# Antibody Fv designs against an Actinomycetes SRPBCC family protein

Target, SRPBCC family protein: MIRNVHSRDLGVPAGPFVDRIQELWPPAWGRQEFDRPLGVGADGGHGPIRYHCTEYVPGSSITFEFSDRDGTHTLSASGTVLTHELIGRFALARRLQWALVIRWLHDACLEDFLDGCERAAGREPAAPARWSPWVRLVRRAFGLLMRQRQRA

Starting Fv, heavy (HC) and light (LC) chains, each numbered sequentially: VH: QVQLVQSGGEVKKPGASVKVSCKASGYDISYNAISWVRQAPGQGLEWMGWIDAYNRKIKYAQKVQGRVSMTIDTHTSTANMELRSLRSDDTAVYYCAKLLIILTVKKTYYEIDVWGQGTTVTVSS VL: DVVMTQSPLSLPVTLGQPASISCRSSQSVLNSNGNYYLSWFQQRPGQSPRRLIYKASNRASGVPDRFSGSGSGTDFTLKISRVEAEDVGVYYCMQNFQSPFTFGGGTKVEIK

This is the structural model for those sequences.
Amino acid sequence: MIRNVHSRDLGVPAGPFVDRIQELWPPAWGRQEFDRPLGVGADGGHGPIRYHCTEYVPGSSITFEFSDRDGTHTLSASGTVLTHELIGRFALARRLQWALVIRWLHDACLEDFLDGCERAAGREPAAPARWSPWVRLVRRAFGLLMRQRQRA
Amino acid sequence: QVQLVQSGGEVKKPGASVKVSCKASGYDISYNAISWVRQAPGQGLEWMGWIDAYNRKIKYAQKVQGRVSMTIDTHTSTANMELRSLRSDDTAVYYCAKLLIILTVKKTYYEIDVWGQGTTVTVSS
Amino acid sequence: DVVMTQSPLSLPVTLGQPASISCRSSQSVLNSNGNYYLSWFQQRPGQSPRRLIYKASNRASGVPDRFSGSGSGTDFTLKISRVEAEDVGVYYCMQNFQSPFTFGGGTKVEIK
């Protein structure tokens, strides 16, 4: 079982940022788009990553289930802390893919997302996310996957 | 922080009515629900019903159906429960509780989050 | 209606020792999403109830880690790993899977 967690203290109540996940999603990693307005039953994702919303507690948490693998990701709030959790029960090949490649992209994406949330909360992150050389290489090598017209 | 502050205790005669208020702070009551739960002296907890401001639904427990009314005033962030035709066995501490509204594919669930301090209602002749 | 059956009704414990409270539902409280809609509450003497556990196993914010919830099927357990004096009170399970919400009969925890 894979468990990956990212958190950020926003310094303000974090609940409203759960509701704004789509708005605040970093465009450099593909816009988060769905087949209907975001809510339970919405199917979509960002870039090649596909998922659908299975649970929504307004101002508190939103949960997605991956469409092509066994796993979930949840954005949740507790006080001023915003937390993203990924749980995956991936087959052996996907676990290797995760460890070598996908995890590093995921980590970079989520840190960019949390930086954006902190800026929207009115403060600059103390240690802004920086893409590692490996992340930069993988993005270049998978240009179709990472390429976006609105890339900043 | 989330807080529910209830109106003060009351002594009533059989046949009268009582109205218990519950003021919510620290969250937006219009996106949530309130449950009412009572506890007779020395007894366990008994669910009375809930009112959902978000989906505009109300559900009452069968035992009090027809005698109870629940409302939410979103302008004052106040929930009210009125119990009519009081009997001695309505003597209890009455609690309001914040309900989280959990939207899922199959149905909506309600989850008790925070309780009020309770309001003692005594029904005696 | 879902009937919730707690045992024991009274639980005298020694300070620092573990305690275990059982709750059984008369029917499933499991959603197809894998969540059990089963909560645990603590009511200290003279106080309102306080949420300890939600969805069978998740600890509420501010609840000490000596409290844990577990269970599967229709059988659920609340455990206190090392009982402290402040843990005295009545503990209730509740199903929030369907209306009417129903509580167990309570378990009174006392220091012996």

All structures and outcomes here were predicted by a model, not measured in experiments.

## HC V105H

HC V105, in CDR-H3, rested against target loop residue V40. Entry — V105H, binder against the target: a large predicted regression from the starting design. No reliable pose emerged. A larger, polar imidazole may have suited this nonpolar spot poorly.

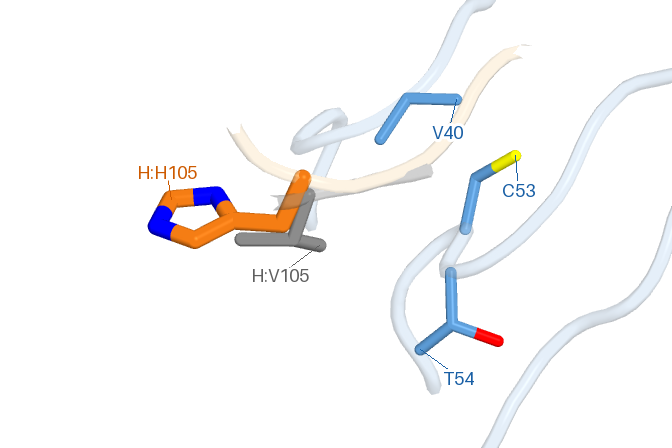
HC V105H near target V40, C53 and T54, with the old side chain gray, the new one orange and target residues blue. In every panel, a dashed line is a polar contact in that particular model; the text goes by what most predictions agree on, which may be fewer bonds.

## HC L103W

HC L103 lay against target Y56 and P58 and shared a backbone hydrogen bond with Y56. L103W was predicted to be strongly unfavorable for binding. The complex could not be placed with confidence, perhaps because indole was too bulky where the backbones met.

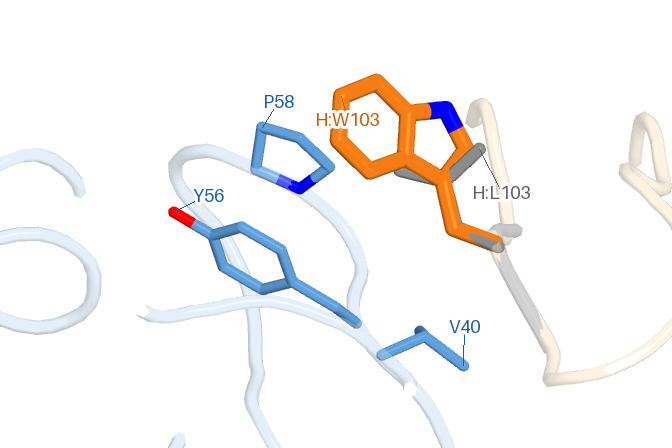
HC L103W with target V40, Y56 and P58.

## HC Y31R

HC Y31, in CDR-H1, had no consistent target contact. The Y31R variant was a better predicted binder than the starting design and was carried forward. R31 formed a salt bridge with target helix residue D19 and a hydrogen bond to Y56. Its reach and positive charge probably turned an idle position into an anchor.

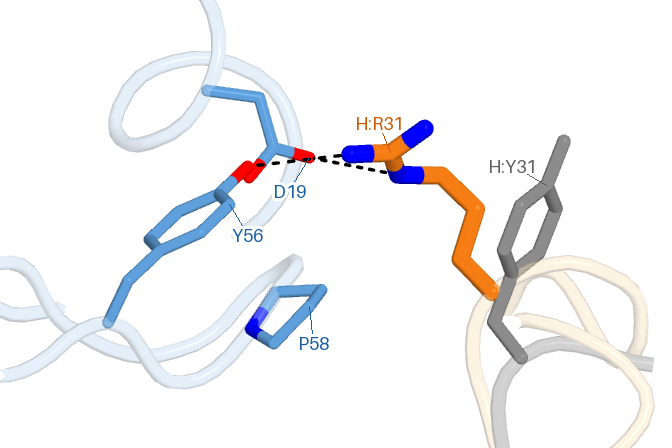
HC Y31R with target D19, Y56 and P58.

## HC Y54P, I102A, V105Y and LC K55R

HC Y54 contacted target P58, HC I102 covered E55 and V57, HC V105 met V40, and LC K55 was salt-bridged to E55. Together, the mutations gave a large predicted regression from the best design so far. The pose became uncertain. Several contacts were disturbed at once, so no single mutation could be blamed.

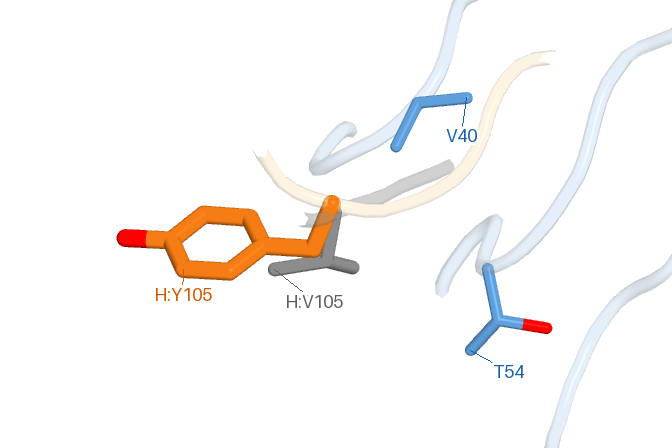
HC V105Y near target V40 and T54, laid onto the earlier design's pose.

## HC I101L

HC I101 only grazed target Y56, V57 and P58. I101L was strongly unfavorable for predicted binding. L101 grazed the same residues, and LC N35 gained a hydrogen bond to target E55, so the contacts did not explain the loss. Isoleucine's β-branch may have helped shape CDR-H3.

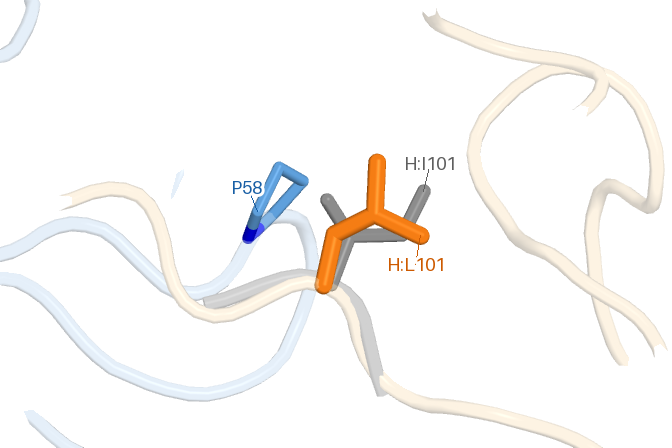
HC I101L beside target P58.

## HC I101F

The same peripheral isoleucine, skirting target Y56 through P58, became an aromatic residue. This variant was modelled as a far worse binder than the best design so far. It had no dependable pose. Taken with I101L, this suggested that side-chain shape mattered more here than hydrophobicity alone.

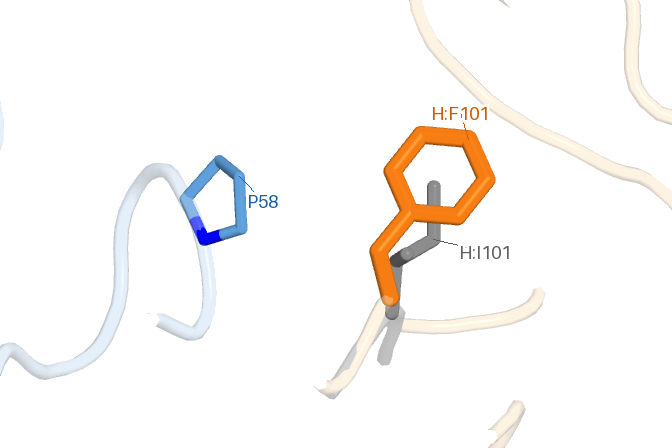
HC I101F beside target P58.

## HC L103I

HC L103, with its backbone bond to target Y56 and packing against Y56 and P58, was exchanged for its isomer. Entry — L103I: a predicted improvement on the best design so far, and carried forward. I103 kept those interactions and also reached target V40. Shifting the branch point apparently improved the nonpolar fit without tryptophan's bulk.

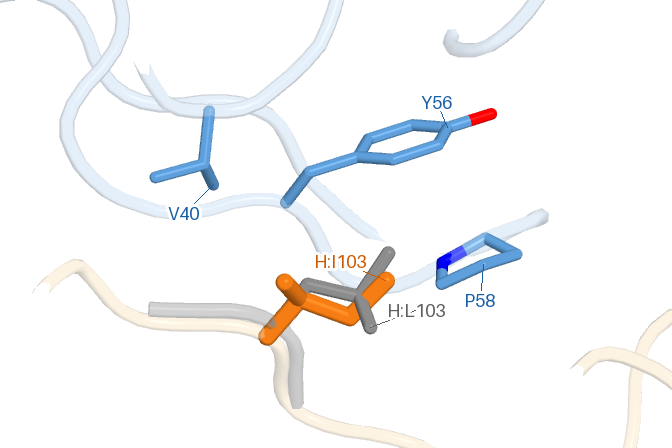
HC L103I with target V40, Y56 and P58.

## HC T104R

HC T104 lightly brushed target V40, T54 and E55. T104R was computed to be unfavorable for binding and was dropped. R104 nevertheless lay against E55 and formed a salt bridge with it. The cost of confining and desolvating a long, charged side chain may have outweighed that pairing.

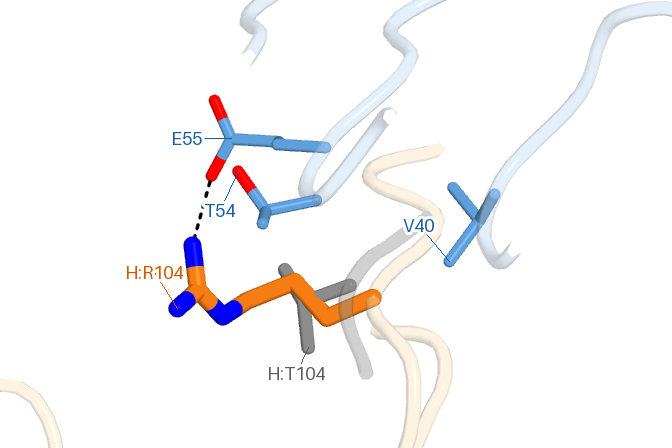
HC T104R with target V40, T54 and E55.

## HC T104I

HC T104, still at the fringe of target V40, T54 and E55, was replaced by a nonpolar residue. The variant was predicted to bind far worse than the best design so far. I104 pressed against E55, offering its carboxylate no polar partner. Both substitutions suggested a preference for something small and polar.

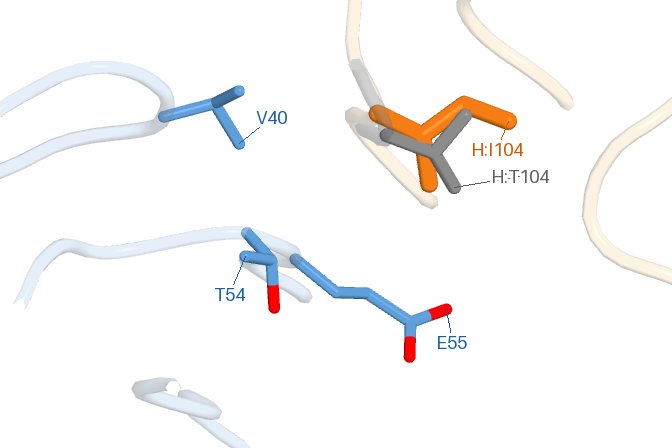
HC T104I with target V40, T54 and E55.

## HC I101V, I102L, T104D and LC Y37E

HC I102 sat on target E55 and V57. HC I101 skimmed Y56 through P58, while HC T104 and LC Y37 were both marginal neighbors of E55. The combination was a large predicted regression from the best design so far. No trustworthy pose remained. New carboxylates near E55 may have been repelled, though the isoleucine mutations could also have contributed.

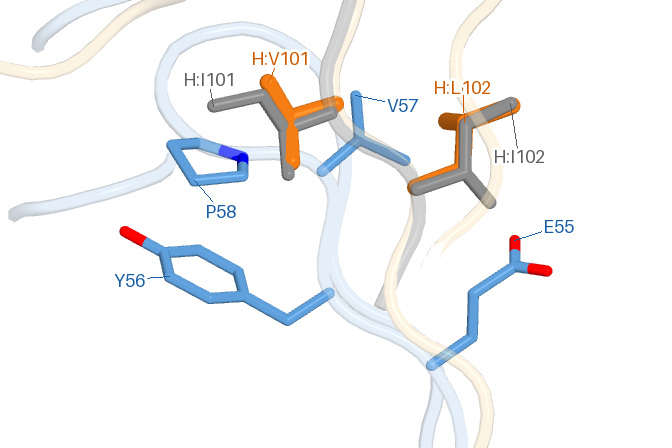
HC I101V and I102L near target E55, Y56, V57 and P58, laid onto the earlier design's pose.

## HC N32K, L100F, I101L and I102V

HC L100 and I102 both leaned on target V57, I102 also met E55, and HC N32 and I101 grazed P58. This set was predicted to be strongly unfavorable for binding. Its placement was unresolved. I101L had been damaging alone and may have sufficed, leaving the other mutations' effects unknown.

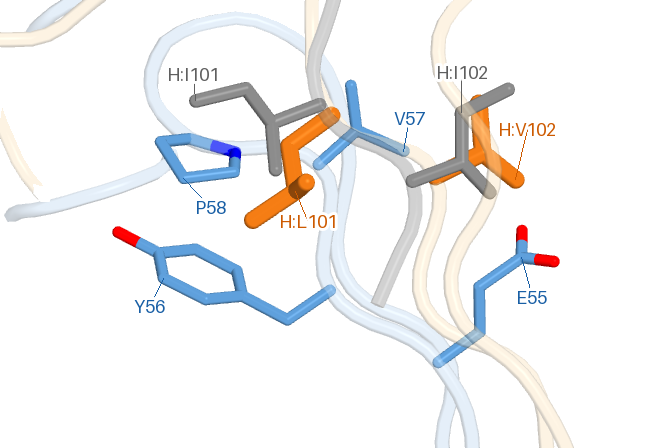
HC I102V and I101L near target E55, Y56, V57 and P58, laid onto the earlier design's pose.

## HC Y54I, L100Y, I102P and LC Y37M

HC Y54 met target P58, HC L100 and I102 contacted V57, and I102 and, faintly, LC Y37 touched E55. The variant was a far worse predicted binder than the best design so far. It yielded no convincing pose. Proline could have distorted CDR-H3 beside its backbone bond to target Y56, but no design isolated that mutation.

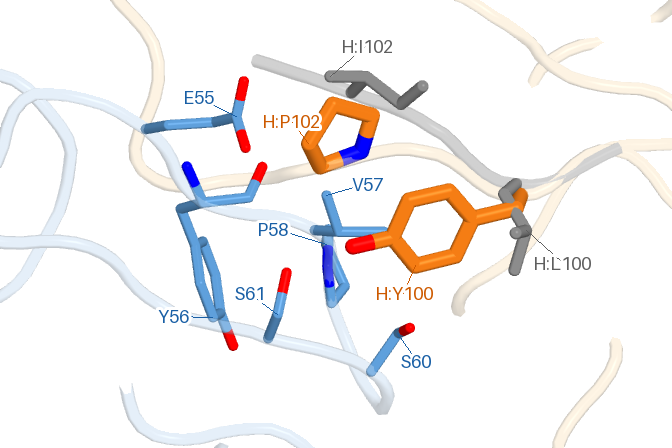
HC I102P and L100Y near target E55 through P58, S60 and S61, laid onto the earlier design's pose.

## HC R31G, Y54V and LC N35G, S61T

HC R31 bonded to target D19 and Y56, and HC Y54 rested on P58. LC N35 and S61 had only glancing contacts with target E55 and S78, respectively. Entry — the combined mutations: a large predicted regression from the best design so far. The pose was no longer reliable. Losing the arginine anchor plausibly contributed, although it was not tested separately.

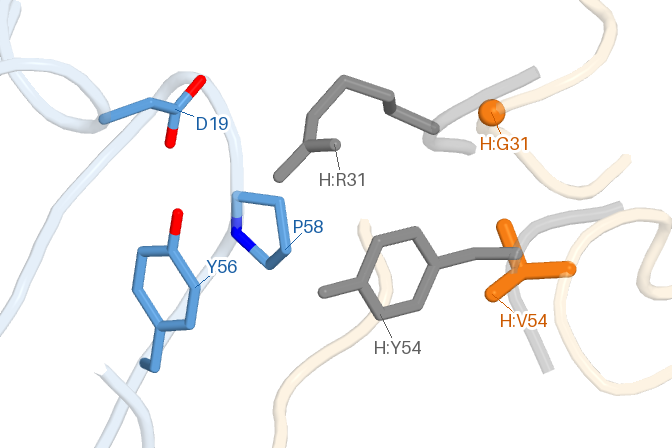
HC R31G and Y54V with target D19, Y56 and P58.

## LC N33K

LC N33, in CDR-L1, just reached target E55. N33K was about neutral for predicted binding and was not kept at this stage. K33 formed a salt bridge with target E65, but solvent exposure may have left that pair worth little.

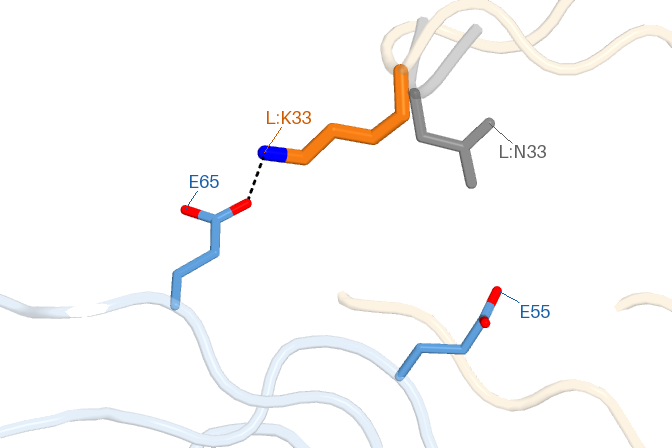
LC N33K with target E55 and E65.

## HC N32Y, L99M and LC N33K, N96H

HC N32 grazed target P58 and LC N33 grazed E55, while HC L99 and LC N96 made no lasting target contact. This variant was a better predicted binder than the best design so far, and all its mutations were kept. Y32 brushed P58 and G59, K33 only skimmed E65, and M99 and H96 still lacked steady contacts. HC R31 now also packed against target D19. Subtle loop repositioning may have helped, but no mutation could be credited individually, and N33K alone had been neutral.

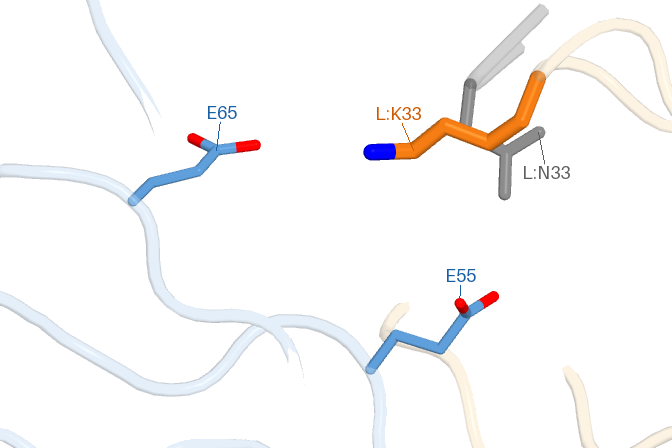
LC N33K in the combined design, with target E55 and E65.

## The overall best design

The last design carried HC Y31R, N32Y, L99M and L103I with LC N33K and N96H. It had a confidently modelled interface and was predicted to bind far better than the start.

Final sequence: VH: QVQLVQSGGEVKKPGASVKVSCKASGYDISRYAISWVRQAPGQGLEWMGWIDAYNRKIKYAQKVQGRVSMTIDTHTSTANMELRSLRSDDTAVYYCAKMLIIITVKKTYYEIDVWGQGTTVTVSS VL: DVVMTQSPLSLPVTLGQPASISCRSSQSVLNSKGNYYLSWFQQRPGQSPRRLIYKASNRASGVPDRFSGSGSGTDFTLKISRVEAEDVGVYYCMQHFQSPFTFGGGTKVEIK

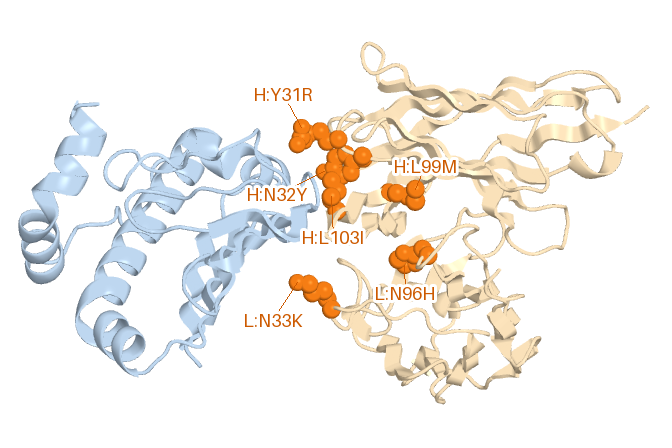
The final complex, with the target pale blue, the binder pale orange and side chains that differ from the start as orange spheres.

## What this target wants from a binder

The predictions favored CDR-H3 lying along the target's T54–V57 strand, with a backbone hydrogen bond from HC I103 to Y56. Branched aliphatic side chains supplied much of the packing: HC I102 on E55 and V57, I103 on V40, Y56 and P58, and V105, finally, on T54. The ring of HC Y54 covered P58, and the long, positive HC R31 engaged D19 and Y56. The predictions also preferred isoleucine at HC 101, despite its slight contact, and small, polar threonine at HC 104 against E55.

They disfavored leucine or phenylalanine at HC 101, tryptophan at 103, arginine or isoleucine at 104, and histidine at 105. Every combination altering HC Y54 or I102 fared badly, though neither position was tested alone. Salt bridges were no guarantee: reaching target D19 accompanied a predicted gain, whereas new pairs with E55 or E65 did not.